Client: Which surface of the target, bacterial ribose 5-phosphate isomerase B, does this antibody Fv cover?

The target is: MKTIAIGADDAAYAFRDAIVAYLNGLGINVADYSSDKRQGSTVYPDVAHAVAMSIKQGEHERGILICGTGIGMSIVANKVPGVRAAQCHDTFSAERARKSNNAQIITLGARVIGAELGKKNYSGVA

The starting design is: VH: EVQLVQSGAEVKKPGESLKISCKGSGYTFIIYYIGWVRQMPGKGLEWMGDIRVASSKTTYSEKFKVQVTISADKSISTAYLQWSSLKASDTAMYYCAREQPPTTVNQSWAFAYWGQGTLVTVSS VL: DIVMTQTPLSLSVTPGQPASISCRSSQSVVRSNGNTALHWYLQKPGQSPQLLIYKVSTRASGVPDRFSGSGSGTDFTLKISRVEAEDVGVYYCSQDASLSDTFGQGTKVEIK

Co-folded model of the target and the binder:
């Protein structure tokens, strides 16, 4: 099973932790691009770019980006050629992002939805 | 494969400037730190500092922070270590290194990848 | 800076026999996330350092299982269960738990 890329800004660390625990409970390994060696905040454009580039280069097939709303993460990730990210705040949007638009990255807003819905939204695109 | 390729050996005189390089390939350069490590002849390893490439933020060992400058050029995937005025005591091997891949299992900042080293000799 | 103190600084070992290297930190090397940022490197003669063990006890990829790490608090140990000729070199512990990384002084391991 391939490792899934995840990245969150500091507004979404609790949300990220819940998603990671859920995925690990399913036997899915996660590579987390949110961490900073110096314990400072990682700005969301750098996080989004790192996840998107890891997918472009074939290190991962799927990614999750989480910030306050998910909007900024989606915009940044989509600037990487060959990478498609979709903001998904309901299960129907998550399914259509994968099946109709071939999105490799789902973006989520920690201030918009709870972690339980985020888990369901990722499961819909898996 | 991940590679860090350093610039060639240097022979310099005291007072001269120098900039040595570390080019990363086989990975996404901007998402990692690059650290610099000094090894004086016959001595152990000394961490000099590192750079978070995406932000250009540097952290220096207190011993080295006024003696060297660490920088990077994202466009060519290259980190640099430079001196404005070399001393004979700067004679050493200099390594660059990159941390382990990101993972939630056993996440670590240990230096998993190392350049081949750049020997700098400073003598009159 | 966190001072890393290794003992012994030199070790001469008969092939096939065990070797043990101690590393002591001057203060805690546990990060705020609970990870212990204590690592071991080997520098073979004429080579760049290579990562052996990270986070106290996890072997890096490709490292034989005769290498093991242990410890807690401020006291850590690297063990080689059966020293082979290819294990000669200088072993370093390190930490990255603070704002500055630091290395121990190194332990030279030789075959006698």
């Amino acid at each position: 099973m391939k490792t899934i890329a995840i990245g969150a800004d500091d507004a979404a660390y609790a949300f990220r932790d819940a998603i990671v625990a859920y995925l690990n409970g399913l036997g899915i390994n996660v590579a987390d691009y949110s961490s900073d060696k110096r314990q400072g905040s990682t700005v969301y454009p750098d996080v989004a770019h790192a996840v998107a580039m890891s997918i472009k280069q074939g290190e991962h097939e799927r990614g999750i980006l989480i910030c306050g709303t998910g909007i900024g993460m989606s915009i940044v990730a989509n600037k990487v050629p060959g990478v498609r990210a979709a903001q998904c705040h309901d299960t129907f949007s998550a399914e259509r992002a994968r099946k109709s638009n071939n999105a490799q990255i789902i973006t989520l807003g920690a201030r918009v939805i709870g972690a339980e819905l985020g888990k369901k939204n990722y499961s819909g695109v898996a | 494969e991940v590679q860090l390729v350093q610039s060639g050996a240097e022979v310099k005189k005291p007072g001269e400037s120098l900039k040595i390089s570390c080019k990363g390939s086989g990975y996404t350069f901007i998402i990692y730190y690059i650290g610099w490590v000094r090894q004086m002849p016959g001595k152990g390893l000394e961490w000099m500092g590192d750079i978070r490439v995406a932000s250009s933020k540097t952290t220096y060992s207190e011993k080295f922070k006024v003696q060297v400058t660490i920088s990077a050029d994202k466009s060519i995937s290259t980190a640099y270590l430079q001196w404005s005025s070399l001393k004979a005591s700067d004679t050493a091997m200099y390594y660059c290194a990159r941390e382990q891949p990101p993972t939630t299992v056993n996440q670590s900042w240990a230096f998993a990848y190392w350049g081949q080293g750049t020997l700098v000799t400073v003598s009159s | 800076d966190i001072v890393m103190t290794q003992t012994p600084l030199s070790l001469s070992v008969t092939p096939g026999q065990p070797a043990s290297i101690s590393c002591r930190s001057s203060q805690s090397v546990v990060r705020s996330n609970g990870n212990t940022a204590l690592h071991w490197y080997l520098q073979k003669p004429g080579q760049s350092p290579q990562l052996l063990i990270y986070k106290v006890s996890t072997r890096a990829s490709g490292v034989p299982d005769r290498f093991s790490g242990s410890g807690s608090g401020t006291d850590f140990t690297l063990k080689i269960s059966r020293v082979e000729a290819e294990d000669v070199g200088v072993y370093y512990c390190s930490q990255d738990a603070s704002l500055s990384d630091t290395f121990g002084q190194g332990t030279k391991v030789e075959i006698k």

Consultant: It covers a charged loop carrying Asp36, Lys37 and Arg38, a strand from Val30 to Asp32, and a helix face from Asp46 to Met53. Target residues have no prefix, while H: and L: mark the antibody's heavy and light chains, each numbered sequentially. Every structure and outcome here is computed, and none is measured in the laboratory.

Client: What happens with H:Pro102Ile, L:Arg31Leu and L:Leu99His?

Consultant: This mutant is predicted to diminish binding, so the starting design remains the baseline. Originally, H:Pro102 rests against Tyr33, L:Arg31 hydrogen-bonds to the Lys37 backbone, and the L:Leu99 backbone bonds to Arg38. The mutant cannot be placed reliably, so what replaces those contacts is unknown.

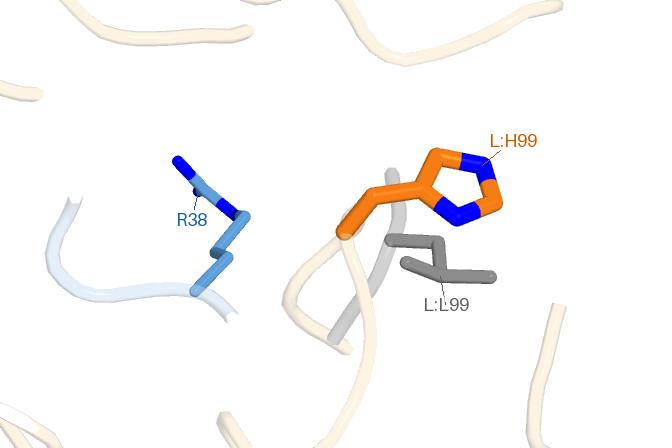
L:Leu99His beside Arg38, with the old side chain gray, the new one orange and the target blue. These views use one predicted model apiece and draw its polar contacts as dashes; only those that persist from model to model count as bonds in the text.

Client: What about H:Thr103Lys with H:Thr104Ser?

Consultant: The pair is predicted to boost binding and becomes the baseline. H:Ser104 keeps threonine's packing against Val20 and Val30 and adds hydrogen bonds to the Val30 backbone, while H:103 still only grazes the strand. Elsewhere, the H:Thr28 backbone gains a bond to Glu59. The smaller serine may let the loop approach the strand, though neither mutation is tested alone.

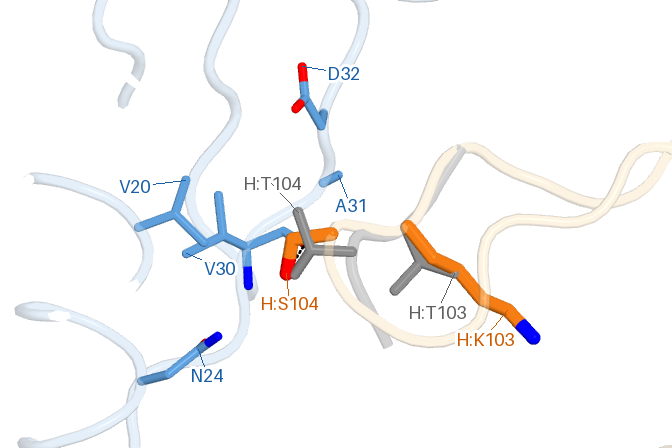
H:Thr104Ser and H:Thr103Lys near Val20, Val30 and Asp32.

Client: And H:Thr58Ile, H:Val105Leu and L:Leu99Asn?

Consultant: This is expected to be a stronger binder, and all three carry forward. The contacts do not explain why. H:58 stays clear of the target, H:105 loses a faint touch on Asn24, and L:99 trades its backbone bond to Arg38 for glancing contact with Arg38 and Gln39.

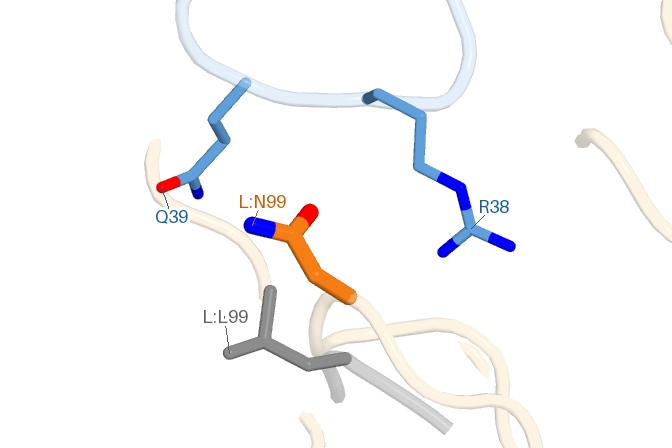
L:Leu99Asn beside Arg38 and Gln39.

Client: How do H:Ile30Tyr and H:Asp50Glu fare?

Consultant: They are predicted to diminish binding sharply, so the baseline stands. H:30 moves from Met53 to His49. H:Glu50 keeps the salt bridges to Lys37 and Arg38, but L:Arg31 now lies near the like-charged Arg38, and H:Ser104 loses packing and a hydrogen bond at Val30. The larger side chains may push the interface out of alignment.

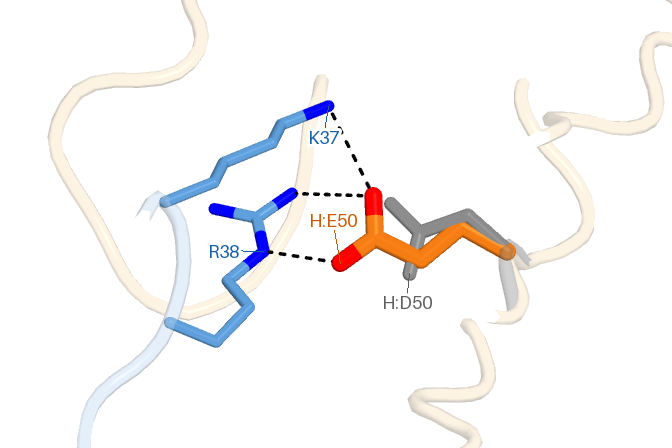
H:Asp50Glu with Lys37 and Arg38, the old binder overlaid on the new pose.

Client: What of H:Lys57Arg, H:Pro102Tyr and H:Ser104Thr?

Consultant: Predicted binding is essentially unchanged, and the baseline stays. H:Arg57 keeps Ser41 and forms salt bridges with Asp36 and Asp46, while H:Tyr102 covers Asp32 as well as Tyr33. However, H:Thr104 lacks serine's hydrogen bonds to Val30, so gains and losses may cancel.

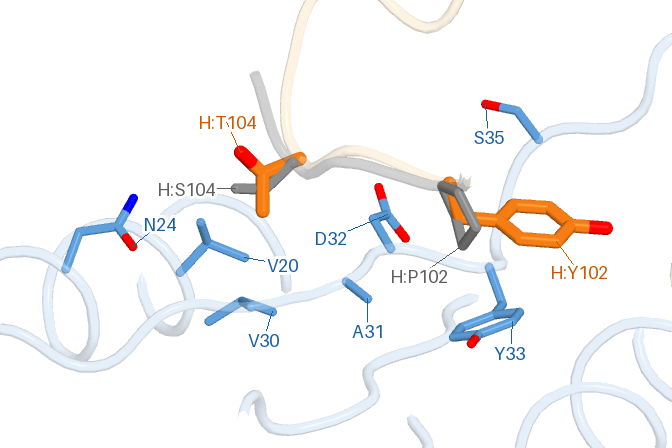
H:Ser104Thr and H:Pro102Tyr near Val20, Val30, Asp32 and Tyr33.

Client: What do H:Lys103Val and L:Ser100Thr do?

Consultant: They are predicted to boost binding, and both join the baseline. As before, H:103 only skims the strand and L:100 only skims Arg38. The gains appear elsewhere: H:Thr28 meets Ser54, and H:Tyr32 bonds to Tyr33 and leans on Glu59. Valine and threonine favor extended backbones, so the effect may come through loop shape.

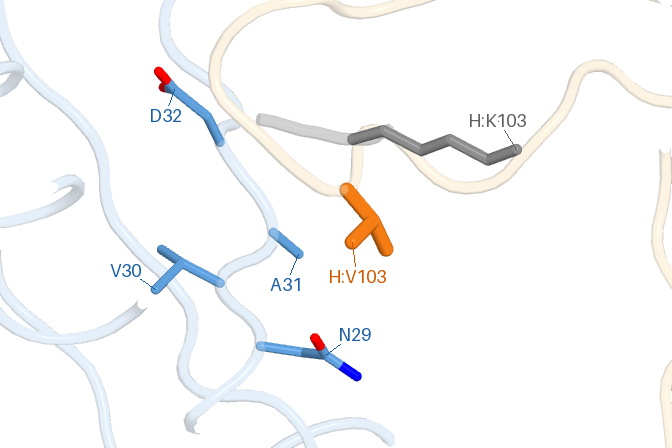
H:Lys103Val alongside Asn29, Val30, Ala31 and Asp32.

Client: How about H:Tyr27Trp and H:Pro102Asn?

Consultant: That mutant is expected to be a much weaker binder and is dropped. H:27 hardly reaches Glu59 either way. H:Asn102 keeps the backbone bond to Asp32 but loses proline's packing along Ala31, Asp32 and Tyr33, and H:Tyr32 loses its bond to Tyr33. A flexible, polar residue may be a poor substitute for that ring.

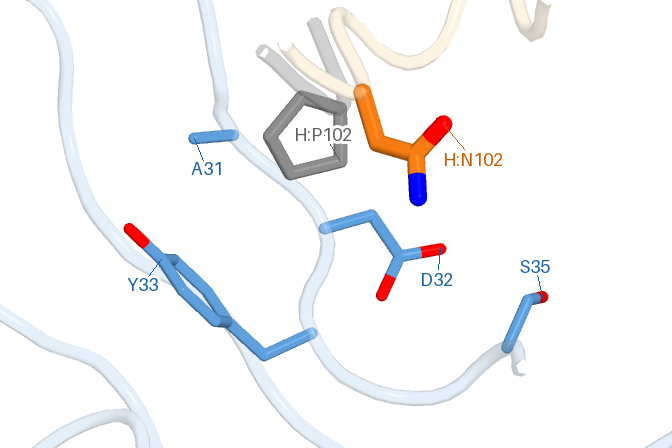
H:Pro102Asn next to Ala31, Asp32 and Tyr33.

Client: And H:Glu99Thr, H:Gln107Leu and H:Ser108Ala?

Consultant: Together they are predicted to diminish binding greatly, leaving the baseline as it is. Leucine cannot make the side-chain hydrogen bond that H:Gln107 gives the Asp32 backbone, and merely brushes Ser35. H:99 remains marginal at Lys37, and H:108 has no lasting contact. Other bonds both form and break, so the cause is unclear.

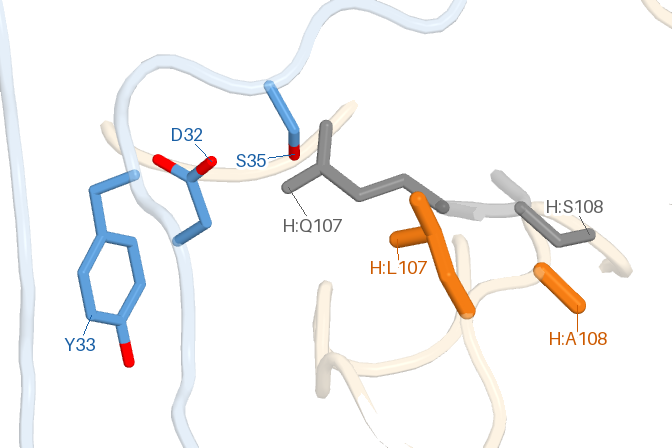
H:Gln107Leu and H:Ser108Ala near Asp32, Tyr33 and Ser35.

Client: What follows from H:Tyr33Asp, H:Val103Phe and H:Leu105Trp?

Consultant: A weaker binder is expected, so none is kept. H:Phe103 gains packing on Thr3 and Ala31, and H:Trp105 on Asn29. But H:Tyr33 bonds to Asp36 and lies across the charged loop, whereas aspartate scarcely reaches Lys37. Losing that ring and placing an acid near Asp36 probably outweighs the gains.

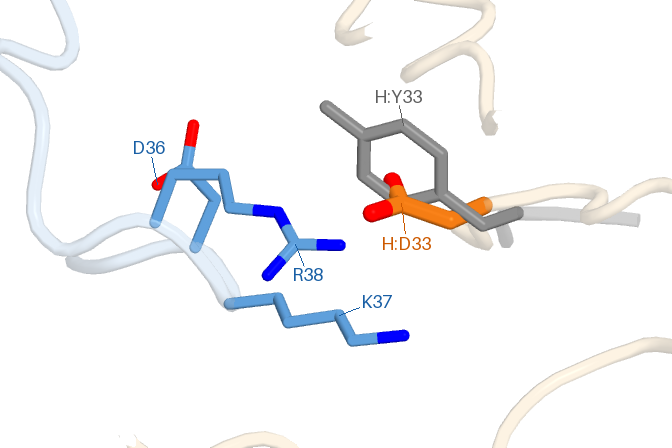
H:Tyr33Asp facing Asp36, Lys37 and Arg38.

Client: What about H:Ser104Gly, L:Arg31Met and L:Asn99Gly?

Consultant: These are predicted to diminish binding severely, and the baseline holds. Both glycines preserve the backbone bonds, to Val30 and Arg38 respectively, but L:Met31 loses arginine's hydrogen bond and packing at Lys37. H:Tyr32 also loses its bonds to Tyr33 and Glu59. The missing arginine or floppier loops could be responsible.

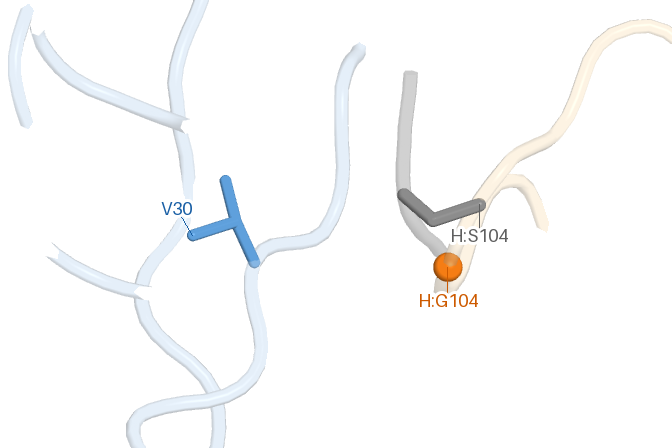
H:Ser104Gly beside Val30.

Client: Suppose the mutations are H:Thr28Val, H:Tyr33Gln and L:Asp96Gln?

Consultant: The result is expected to be a far weaker binder and is set aside. In the baseline, H:Thr28 sits on the helix and bonds to Glu59, H:Tyr33 covers the charged loop, and L:Asp96 lightly touches Lys37. No dependable pose emerges for the mutant, so blaming the lost hydroxyl, ring or charge is conjecture.

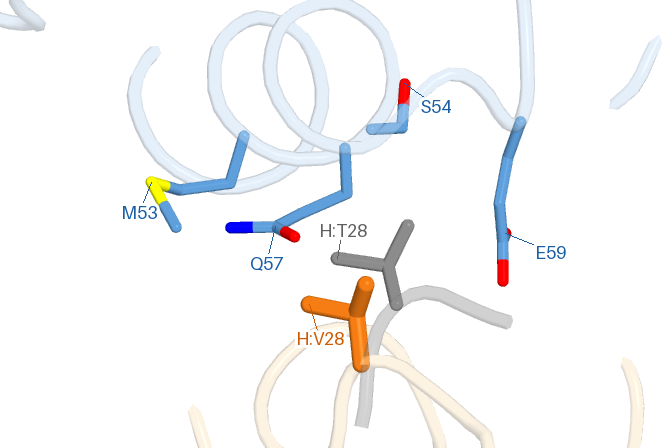
H:Thr28Val with Met53, Ser54, Gln57 and Glu59.

Client: And H:Thr28Arg, H:Ile30Leu and H:Arg52Ser?

Consultant: They are predicted to diminish binding markedly, so the baseline is retained. H:Arg28 forms a salt bridge with Glu59 but gives up threonine's packing on the helix. H:Leu30 leaves Met53, and H:52 swaps a faint contact with Ala50 for one with Ser35. The antibody shifts and H:Tyr32 loses its bonds, suggesting that the new bridge cannot repay a poorer fit.

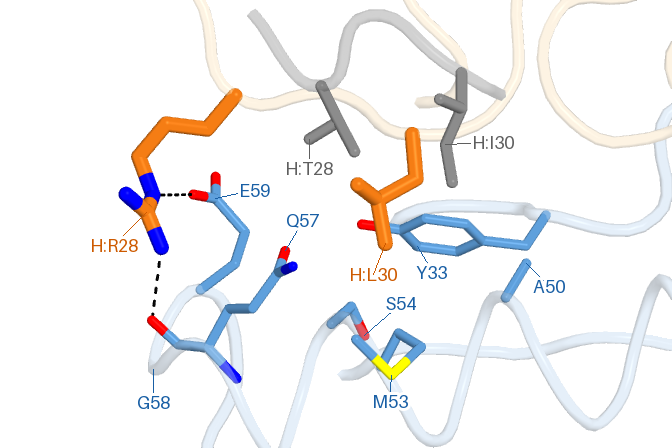
H:Thr28Arg and H:Ile30Leu near Met53, Gln57 and Glu59, the old binder overlaid on the new pose.

Client: How do H:Tyr33Val, H:Ser104Leu and H:Trp109Tyr compare with the baseline?

Consultant: A much weaker binder is expected, and they are discarded. The baseline's H:Tyr33 and H:Trp109 both press on Asp36 and Lys37, while H:Ser104 pairs with the Val30 backbone. The mutant's placement is uncertain, but smaller residues might uncover the charged loop, and leucine might crowd the strand.

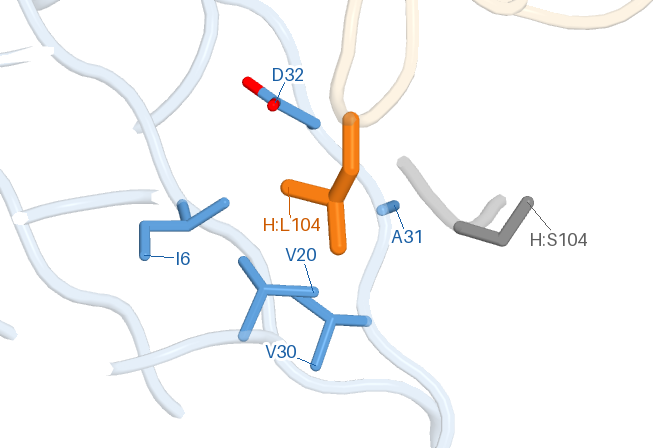
H:Ser104Leu near Val20, Val30 and Asp32, the mutant overlaid on the earlier design's pose.

Client: What happens with H:Ala54Tyr, H:Glu99Thr and H:Gln107Leu?

Consultant: This combination is predicted to boost binding and becomes the baseline. Where alanine only grazes His49, H:Tyr54 lies against Asp46 and Ala50 and hydrogen-bonds to the Tyr33 backbone. H:Arg52 gains a salt bridge to Asp36, while H:Thr99 and H:Leu107 lose touch with the target. Those two mutations also appear with H:Ser108Ala in a mutant predicted to be far weaker, so the tyrosine is the likeliest source of the gain.

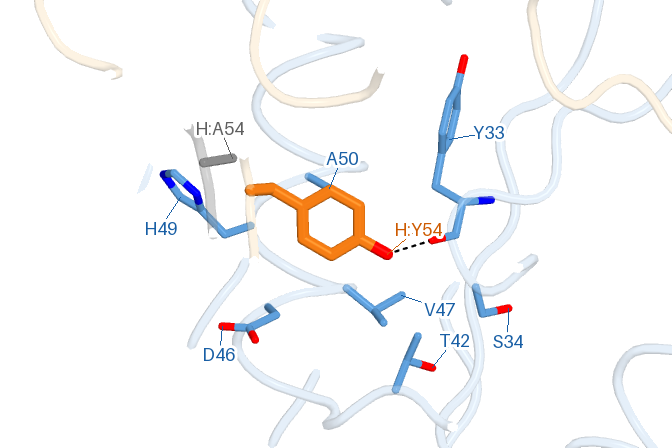
H:Ala54Tyr among Tyr33, Asp46, His49 and Ala50.

Client: And H:Tyr54His, H:Pro102Tyr and L:Asp101Trp?

Consultant: They are predicted to diminish binding steeply and are not adopted. The mutant has no trustworthy pose. It alters H:Tyr54 on the helix and H:Pro102 on Tyr33, and removes the acid at L:101 that bridges Lys37 and Arg38. Since H:Pro102Tyr also occurs in a neutral mutant, the other two are the likelier causes.

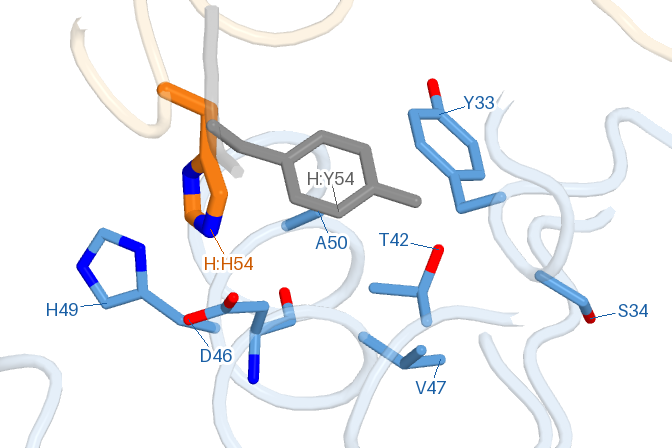
H:Tyr54His among Tyr33, Asp46 and Ala50.

Client: What of H:Thr28Arg with H:Tyr32Phe?

Consultant: This is expected to be a far weaker binder, so the baseline stays. Both original residues hydrogen-bond to Glu59. Arginine now barely reaches it and leaves Met53 and Ser54, while phenylalanine, lacking the hydroxyl, makes no stable contact. H:Ile30 and H:Ile31 also lose helix contacts, as though this edge peels away.

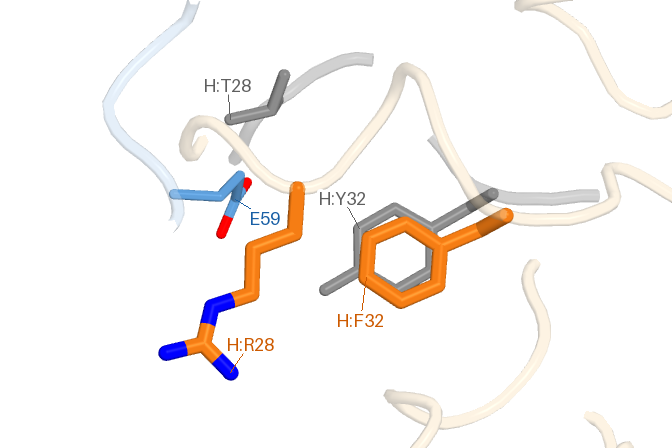
H:Thr28Arg and H:Tyr32Phe beside Glu59, the old binder overlaid on the new pose.

Client: How about H:Ile31Leu and H:Ser55Asn?

Consultant: Binding is expected to stay about level, and neither is kept. Leucine covers Tyr33, Ala50 and Ser54 just as isoleucine does, and H:55 remains at the fringe of Asp46. Similar side chains seem to do the same job here.

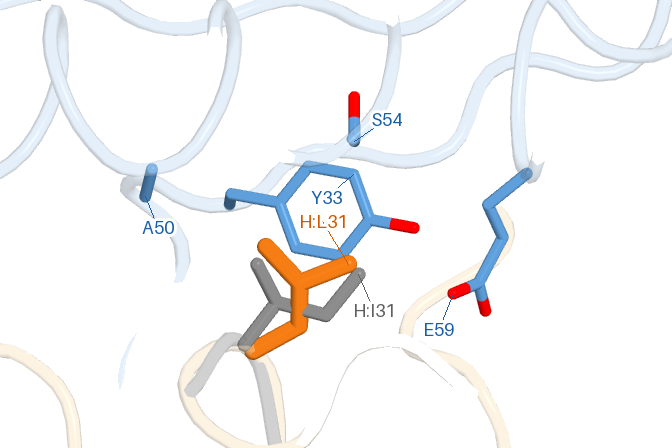
H:Ile31Leu against Tyr33, Ala50 and Ser54.

Client: Which design comes out best overall?

Consultant: It is the baseline carrying H:Ala54Tyr, H:Thr58Ile, H:Glu99Thr, H:Thr103Val, H:Thr104Ser, H:Val105Leu, H:Gln107Leu, L:Leu99Asn and L:Ser100Thr. It is expected to be a much stronger binder than the start.

Its sequence is: VH: EVQLVQSGAEVKKPGESLKISCKGSGYTFIIYYIGWVRQMPGKGLEWMGDIRVYSSKITYSEKFKVQVTISADKSISTAYLQWSSLKASDTAMYYCARTQPPVSLNLSWAFAYWGQGTLVTVSS VL: DIVMTQTPLSLSVTPGQPASISCRSSQSVVRSNGNTALHWYLQKPGQSPQLLIYKVSTRASGVPDRFSGSGSGTDFTLKISRVEAEDVGVYYCSQDASNTDTFGQGTKVEIK

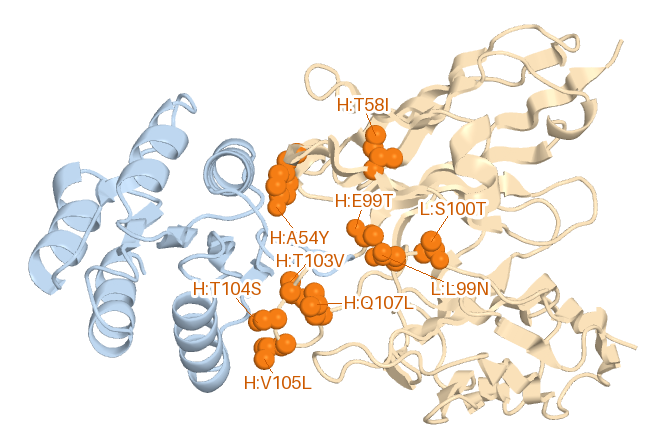
The whole final complex, with the target pale blue, the binder pale orange and side chains that differ from the start as orange spheres.

Client: So what does this target want from a binder?

Consultant: At the charged loop, the predictions favor short acids, H:Asp50 and L:Asp101, paired with Lys37 and Arg38. Around them sit the aromatic H:Tyr33 and H:Trp109, with H:Arg52 and H:Lys57 meeting Asp36 and L:Arg31 bonding to the Lys37 backbone.

Along the strand, they favor backbone pairing through compact residues, H:Pro102 and H:Ser104, with valine between them. On the helix, they favor aliphatic side chains at H:30 and H:31 and a tyrosine at H:54, while the hydroxyls of H:Thr28 and H:Tyr32 hold nearby Glu59.

They disfavor mutants that remove the ring at H:33, put arginine at H:28, replace L:Arg31 with a hydrophobic residue, or enlarge the two aspartates. Because the mutations come in groups, each single-position preference remains an inference.